Fitting a nanobody to a mannose-6-phosphate isomerase domain

A protein surface of loops and strands poses a mixed chemical problem. Its charged groups and exposed backbone are content in water, while its nonpolar patches favor burial, so a binder must cover the surface and also compensate for the water it displaces. The site considered here belongs to a bacterial protein containing a mannose-6-phosphate isomerase type II C-terminal domain, and the binder is a nanobody of 120 residues. All structures and outcomes described here are computed predictions, not measurements.

Target sequence: MKFGISDSTAKSIKKPWGSEEWLELNDHYCYKIININSGYRTSLQYHQRKVETLLIKRGEAKVLIGDEWFDMSEGDYFTIHPETQHRILAKTDLELLEVSTPEVDDVIRVEDDSNRPSGKIDSEHR

Starting nanobody: QLQLVESGGGLVQPGGSLRLSCAASGFTFSYYLMAWVRQPHGKGLEYIAQINGAGSETYYSDSVKGRFTISRDNAKNTLYLQMNSLKPEDTAMYYCAKSYWEGDTLAWYKGQGTQVTVSS

Predicted complex (target, then binder):
Amino acid sequence: MKFGISDSTAKSIKKPWGSEEWLELNDHYCYKIININSGYRTSLQYHQRKVETLLIKRGEAKVLIGDEWFDMSEGDYFTIHPETQHRILAKTDLELLEVSTPEVDDVIRVEDDSNRPSGKIDSEHR
Amino acid sequence: QLQLVESGGGLVQPGGSLRLSCAASGFTFSYYLMAWVRQPHGKGLEYIAQINGAGSETYYSDSVKGRFTISRDNAKNTLYLQMNSLKPEDTAMYYCAKSYWEGDTLAWYKGQGTQVTVSS
């Protein structure tokens, strides 16, 4: 029997968009550190039951919650309730702390990206 | 005011090397995904390499992978492209590009460019 700091190797996922480290998953909650490289966005998605709170530990983001966009930076946080569509755009390299209820596979993707940034080249902005 | 100033282009023989530089100003350089794009004469823009704000993740098109290396020096606000094993097909105007979000679509500002010509 063990208590306190988990001695398991945190589940770590590295991809071109960034990384996730799963610090804890139990019957009550999931806690993650998520890094998103600048210029990437998450899928447009929602959850059927999962509730999650995200805090921006470092960096700047634009966040879609429902139908409204928010500019967010270090120290800002928001909670995503069930059935609320959302998307995170990394304006800079972005580090997020996420605590959620344990339904880790409860993700419905409305628009899914290829894990690569895309965009138009624009030669003039003044 | 945002500026991207490319330099280091020129005439080089096939198999040669060049190092391009891009001096950035008017924004916090380390915040942004940066890229090199090129435009061969009479053709569209070709996306060739990108690097995240921290400089820890890179991506390359298949046409340049293994031959070109993107890097950045955030203390000097400078983006680099090392081009080795140059081929005539690499002849193009080369642009430094800064990312920004237009709505939820990634878009790019590019500089004025520097010409690279690979010819005997």

Residues are numbered sequentially along each chain, without an antibody numbering scheme. Each step applies one or more replacements to the best design so far.

In step 1, changing tyrosine 31 to glycine makes predicted binding much stronger. The tyrosine, in the nanobody's first binding loop, rests against target Thr92, whereas glycine forms a backbone-to-backbone hydrogen bond with target Asp93. Binder Tyr32 now meets target Lys91 and binder Gly103 bonds to target Lys62, although binder Tyr59 leaves target Arg116. Removing the side chain probably lets the loop settle closer. Gly31 is carried forward.

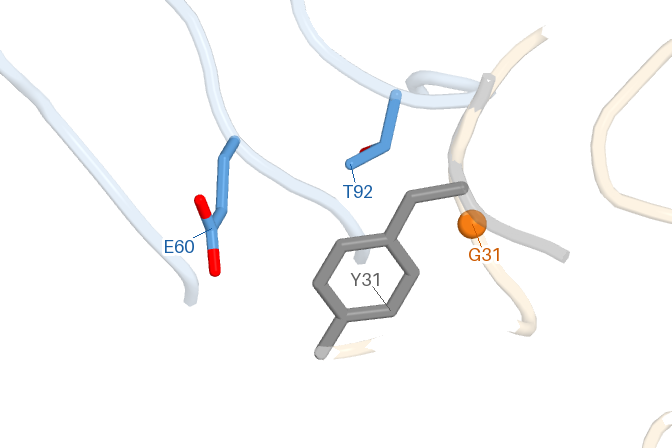
Tyrosine 31 to glycine near target Glu60 and Thr92, with the old residue gray, the new one orange and the target blue. Each close-up shows one of several predicted models, with close polar atoms joined by dashes; some don't hold up in repeat predictions, and the text doesn't count them.

Step 2 combines asparagine 52 to histidine, serine 56 to aspartate and tryptophan 101 to tyrosine, giving a weaker predicted binder than the best design so far. In the second binding loop, Asn52 only grazes the target, while histidine lies against target Asn37 and Tyr40 and hydrogen-bonds to Ser38. However, position 56, previously free of contacts, now brings negative charge near target Asp93. In the third loop, Tyr101 bonds to the backbone of target Gly39 and Tyr40 but lacks tryptophan's contacts with Arg41 and Ala90. Either drawback could outweigh the new bonds, and the variant is dropped.

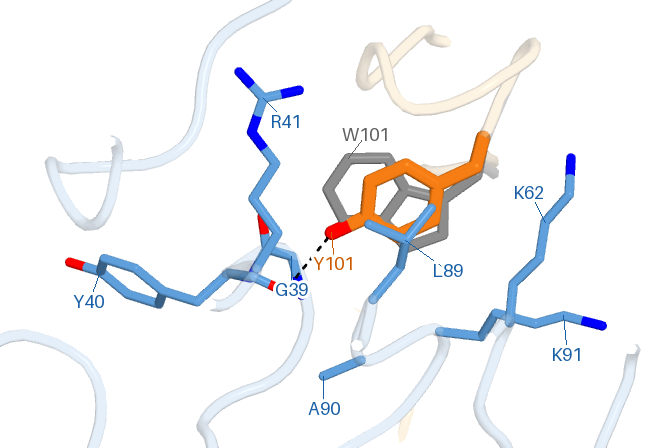
Tryptophan 101 to tyrosine among target Gly39, Tyr40, Arg41, Leu89, Ala90 and Lys91.

In step 3, tryptophan 101 to tyrosine, threonine 105 to arginine and leucine 106 to arginine are together expected to weaken the complex greatly. Tyr101 makes hydrogen bonds to the target backbone but loses the packing against target Tyr40 and Arg41. Arg105 puts positive charge beside that same arginine, where threonine makes no lasting contact, and Arg106 exchanges packing against target Gly39 for a hydrogen bond. The three effects cannot be separated, and none of the replacements is kept.

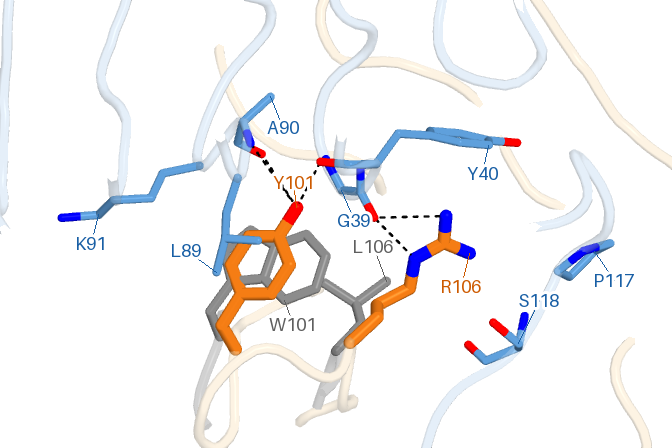
Tryptophan 101 to tyrosine and leucine 106 to arginine, with target Gly39, Tyr40, Leu89 and Pro117.

Step 4 brings asparagine 52 to histidine, glutamate 57 to asparagine and alanine 107 to serine: predicted binding improves over the best design so far. His52 again turns a glancing contact into packing against target Asn37 and Tyr40 and hydrogen bonding with Ser38. Binder Asn57 only brushes target Asn37, and position 107 stays out of contact. The nanobody also shifts, bringing its Tyr59 against target Lys120. Histidine has the most visible role, but its share is not isolated. All three replacements are carried forward.

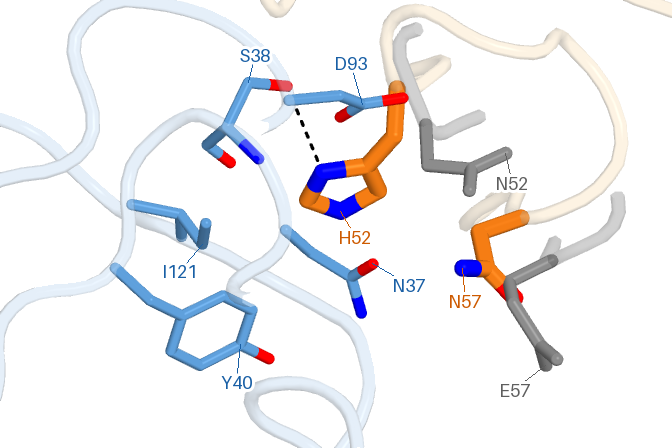
Asparagine 52 to histidine and glutamate 57 to asparagine, with target Asn37, Ser38, Tyr40 and Asp93.

In step 5, the threonine 105 to arginine variant is predicted to bind about as well as the best design so far. Neither side chain holds a contact with the target, which is consistent with so little change. Threonine stays.

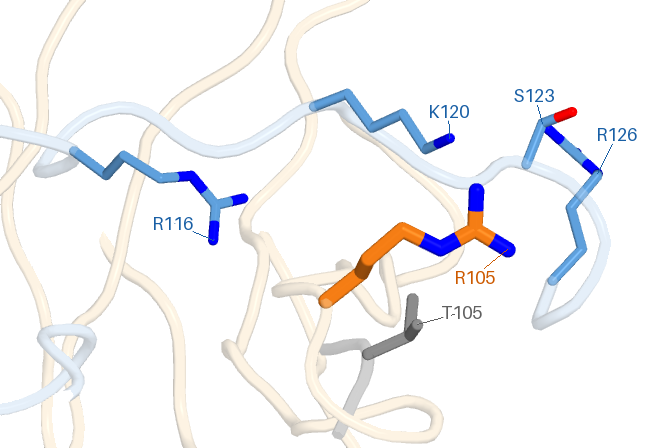
Threonine 105 to arginine, with target Arg116, Lys120, Ser123 and Arg126.

In step 6, glycine 31 to tyrosine, alanine 54 to glycine and tryptophan 101 to tyrosine make computed binding much weaker. Beforehand, the backbones of binder Gly31 and Ala54 bond to target Asp93, and binder Trp101 spans target residues 39 to 41 and 89 to 91. The variant cannot be placed reliably on the target, so its contacts offer no explanation. It is set aside.

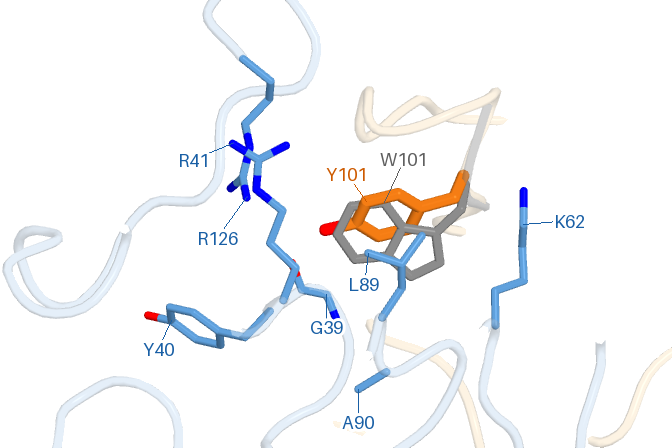
Tryptophan 101 to tyrosine, with the variant laid onto the earlier design's pose near target Gly39, Tyr40, Leu89 and Ala90.

Step 7 pairs glutamine 50 to phenylalanine with tryptophan 101 to tyrosine, yielding a much weaker predicted binder. Gln50 leans on target Ile121, a contact that phenylalanine fails to keep despite being more hydrophobic. Tyr101 again gives up target Arg41 and Ala90. As the pose moves, binder Leu106 reaches target Ser118 and binder Tyr59 leaves target Lys120. Lost packing at either replaced position may be responsible, and neither change is kept.

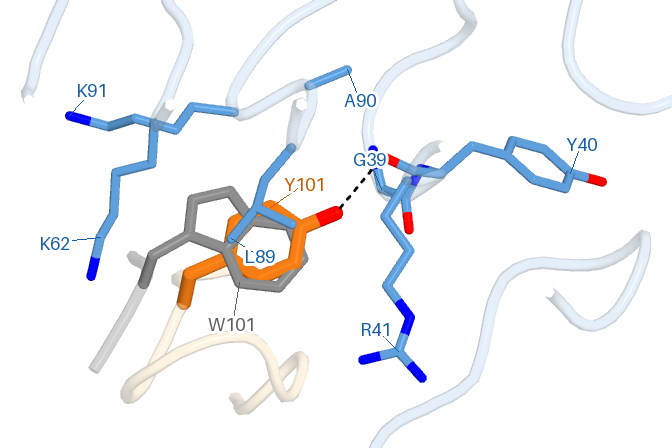
Tryptophan 101 to tyrosine beside target Gly39, Tyr40, Arg41, Leu89 and Lys91.

In step 8, serine 30 to lysine is expected to leave the strength of the complex about unchanged. Serine has no stable partner and lysine merely skims target Thr92, suggesting a position at the rim of the interface. Serine stays.

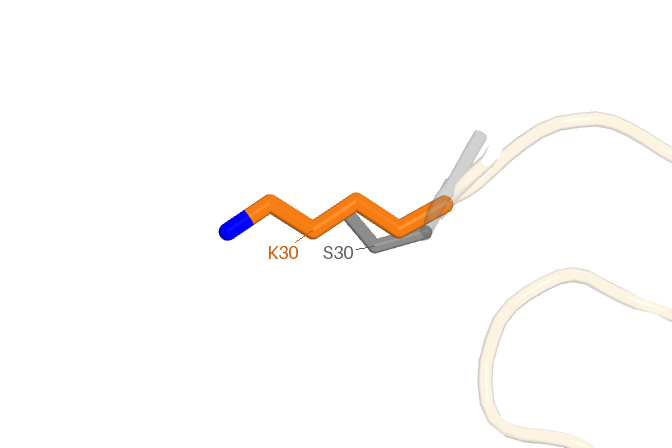
Serine 30 to lysine, with no target residue near enough to be drawn.

Step 9 joins phenylalanine 29 to isoleucine with threonine 105 to arginine: modelled binding improves over the best design so far. The contacts do not explain why. Neither residue at 29 engages the target, Arg105 approaches the like charge of target Arg41, and the pose shifts, with binder Gly103 losing its bond to target Lys62. Since Arg105 alone is neutral in step 5, Ile29 seems to matter, alone or with the arginine, perhaps by altering how the first loop sits. Both are carried forward.

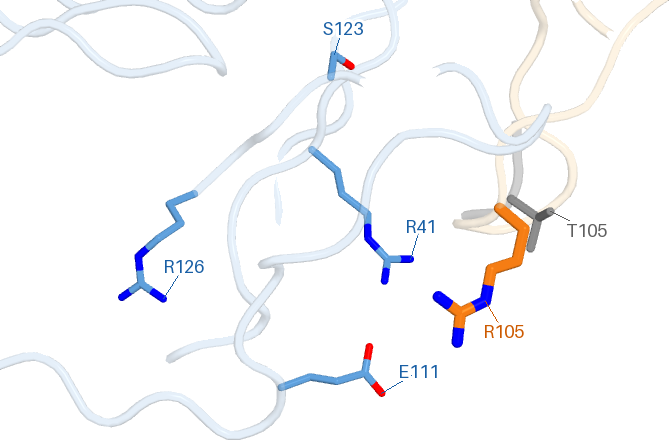
Threonine 105 to arginine, with target Arg41, Glu111, Ser123 and Arg126.

In step 10, the tryptophan 101 to leucine variant is predicted to bind far worse than the best design so far. Tryptophan contacts target Gly39, Tyr40, Arg41, Leu89, Ala90 and Lys91 and hydrogen-bonds to the Ala90 backbone. With leucine, no dependable binding arrangement emerges. Hydrophobicity alone appears insufficient, since leucine lacks both the broad, flat ring and its hydrogen-bond donor. Tryptophan stays.

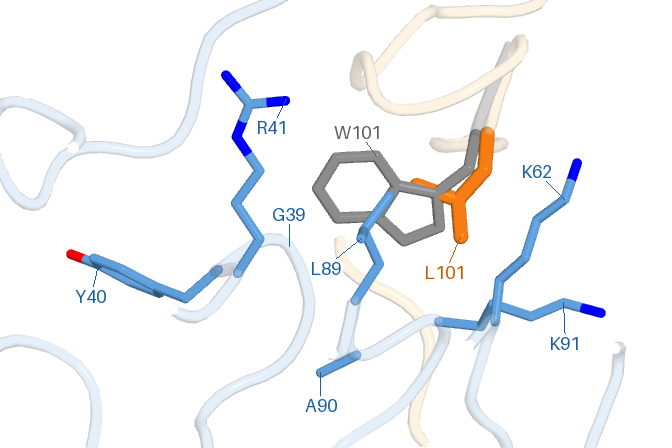
Tryptophan 101 to leucine among target Gly39, Tyr40, Arg41, Leu89, Ala90 and Lys91.

In step 11, leucine 106 to lysine makes predicted binding much weaker. Leucine covers target Gly39 and Pro117, whereas lysine offers only a hydrogen bond to the Gly39 backbone. Binder Gly103 regains its bond to target Lys62, without rescuing the result. This patch probably favors nonpolar cover over a charged group that is costly to remove from water. Leucine stays.

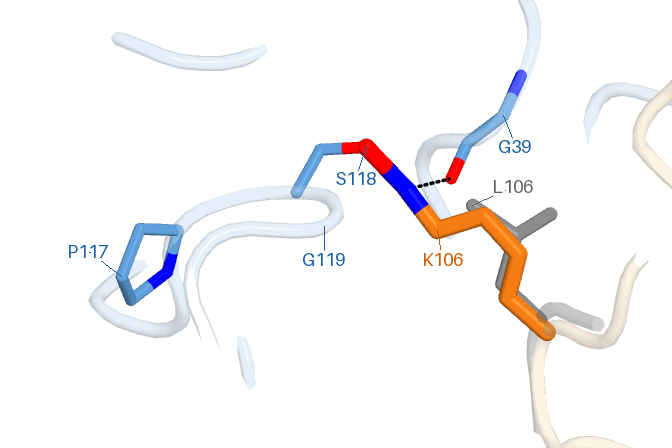
Leucine 106 to lysine near target Gly39, Pro117, Ser118 and Gly119.

Step 12 combines tyrosine 32 to arginine with leucine 33 to glutamine and produces a much weaker predicted binder. Arg32 turns a hydrogen bond with target Glu60 into a salt bridge and still touches target Thr92, but loses Lys91. Gln33 keeps leucine's contacts with target Ser38. Elsewhere, binder His52 loses a hydrogen bond to that serine, while binder Gly103 gains one to target Lys62. The gains apparently fail to repay the losses, though neither replacement can be singled out. Both are discarded.

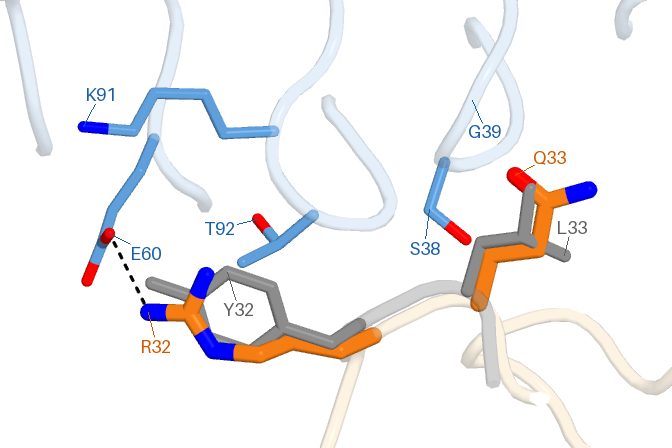
Tyrosine 32 to arginine and leucine 33 to glutamine, with target Ser38, Glu60, Lys91 and Thr92.

In step 13, glycine 103 to tryptophan is expected to weaken the complex. Glycine lightly touches target Lys62 and Leu89, while tryptophan bonds through its backbone to Lys62 and lies against target Trp69. The pose shifts, however, and binder Asp104 comes away from target Leu89. The added bulk may win its contacts at the expense of the surrounding loop's fit. Glycine stays.

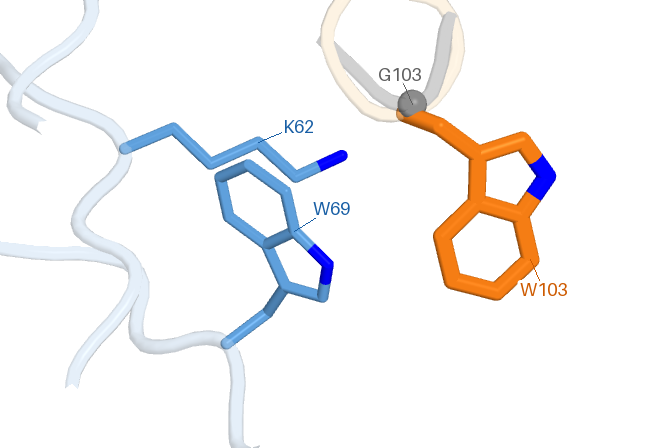
Glycine 103 to tryptophan beside target Lys62 and Trp69.

Step 14 changes glycine 31 to arginine: predicted binding deteriorates sharply. Arginine retains the backbone bond with target Asp93, and adds packing against target Thr92 and a salt bridge to Glu60. Yet hydrogen bonds from binder His52 to target Ser38 and from binder Gly53 to target Asp93 disappear. Together with step 1, this suggests that glycine's value lies in leaving room for nearby residues to fit. Glycine stays.

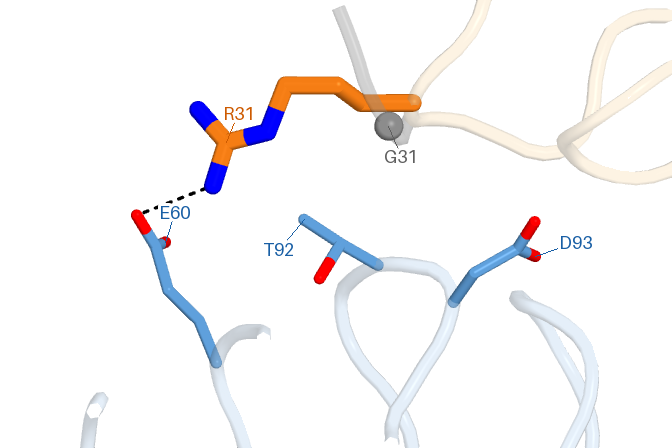
Glycine 31 to arginine near target Glu60, Thr92 and Asp93.

In step 15, the variant with tryptophan 101 to tyrosine and leucine 106 to phenylalanine is predicted to bind far worse than the best design so far. The original residues both touch target Gly39, with tryptophan extending to target Leu89 and leucine to Pro117. The variant's placement is too uncertain to assign new contacts or divide the blame, and it is dropped.

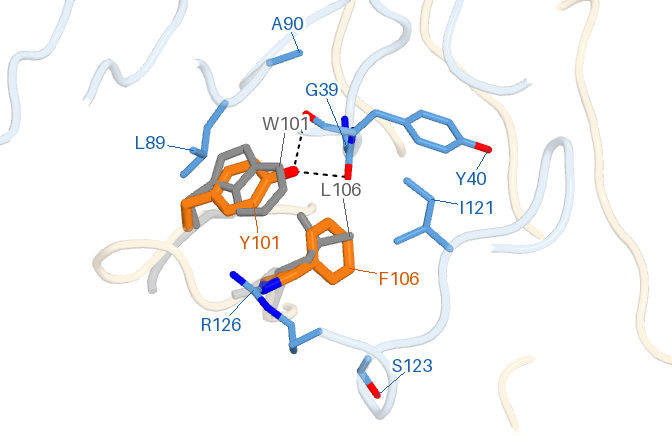
Tryptophan 101 to tyrosine and leucine 106 to phenylalanine, with target Gly39, Tyr40, Leu89 and Ala90.

In step 16, histidine 52 to aspartate makes modelled binding weaker. Aspartate keeps none of histidine's contacts with target Asn37, Ser38 and Tyr40, and binder Gly53 loses its bond to target Asp93. Like asparagine, it is probably too short to fill this space, and its charge may be unwelcome near Asp93. Histidine stays.

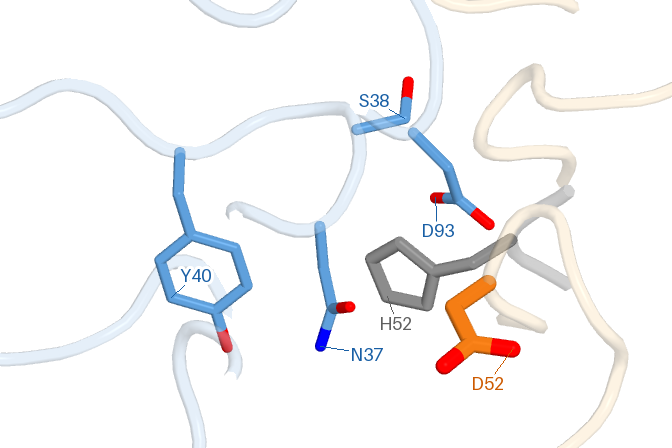
Histidine 52 to aspartate, with target Asn37, Ser38, Tyr40 and Asp93.

Step 17 combines glycine 31 to alanine, glutamine 50 to tryptophan and tyrosine 59 to leucine, giving a much weaker predicted binder. Ala31 trades the backbone bond with target Asp93 for faint contacts. Target Ile121 loses both the packing of binder Gln50 and the light touch of Tyr59. Binder Leu33 reaches target Gly39, but binder His52 loses a hydrogen bond to target Ser38. Any of the replacements could contribute, and none is kept.

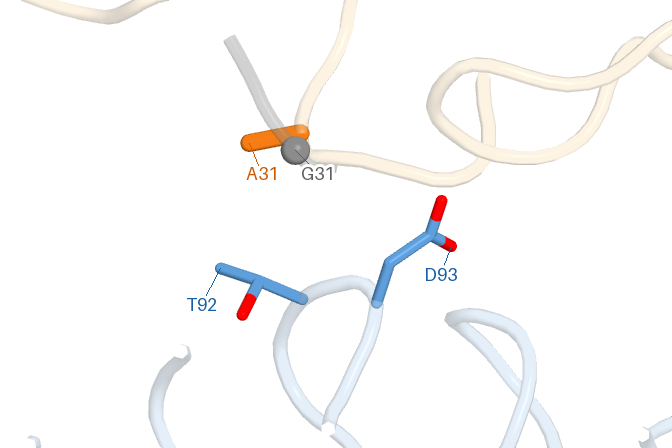
Glycine 31 to alanine beside target Thr92 and Asp93.

The best design overall is the one from step 9, which differs from the start by Ile29, Gly31, His52, Asn57, Arg105 and Ser107. It is predicted to bind far better than the starting nanobody, and its interface is modelled with confidence.

Final nanobody: QLQLVESGGGLVQPGGSLRLSCAASGFTISGYLMAWVRQPHGKGLEYIAQIHGAGSNTYYSDSVKGRFTISRDNAKNTLYLQMNSLKPEDTAMYYCAKSYWEGDRLSWYKGQGTQVTVSS

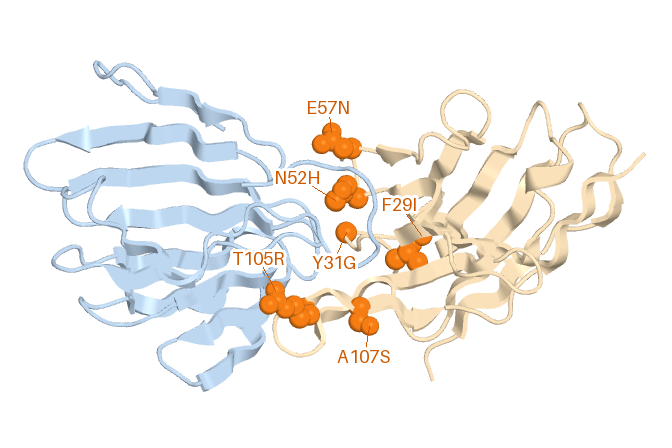
The whole final complex, with the target pale blue, the binder pale orange and side chains that differ from the start as orange spheres.

Against this target, the predictions favor a broad aromatic ring with a hydrogen-bond donor at binder position 101, where tryptophan bridges target residues 39 to 41 and 89 to 91. They also favor nonpolar leucine at 106 over target Gly39 and Pro117, histidine at 52 for packing and hydrogen bonding around target Ser38, and glycine at 31 and 103. Around these, binder Tyr32 meets target Glu60, Lys91 and Thr92, binder Leu33 meets target Ser38, and binder Tyr47 and Gln50 cover target Ile121. Binder Asp104 forms salt bridges with target Arg41 and Arg87, although no replacement tests it. Binder positions 30 and 105 tolerate a positive charge, and Ile29 appears to help indirectly.

The predictions disfavor leucine at binder position 101, and every variant with tyrosine there also fares worse, though always alongside other replacements. They likewise argue against positive charge at 106, aspartate at 52, bulk at 31 or 103 and, less certainly, aromatic rings at 50. Both variants that add a salt bridge to target Glu60 lose ground, so the modelled site seems to reward close packing and intact hydrogen bonds along its loops more than added charge pairs.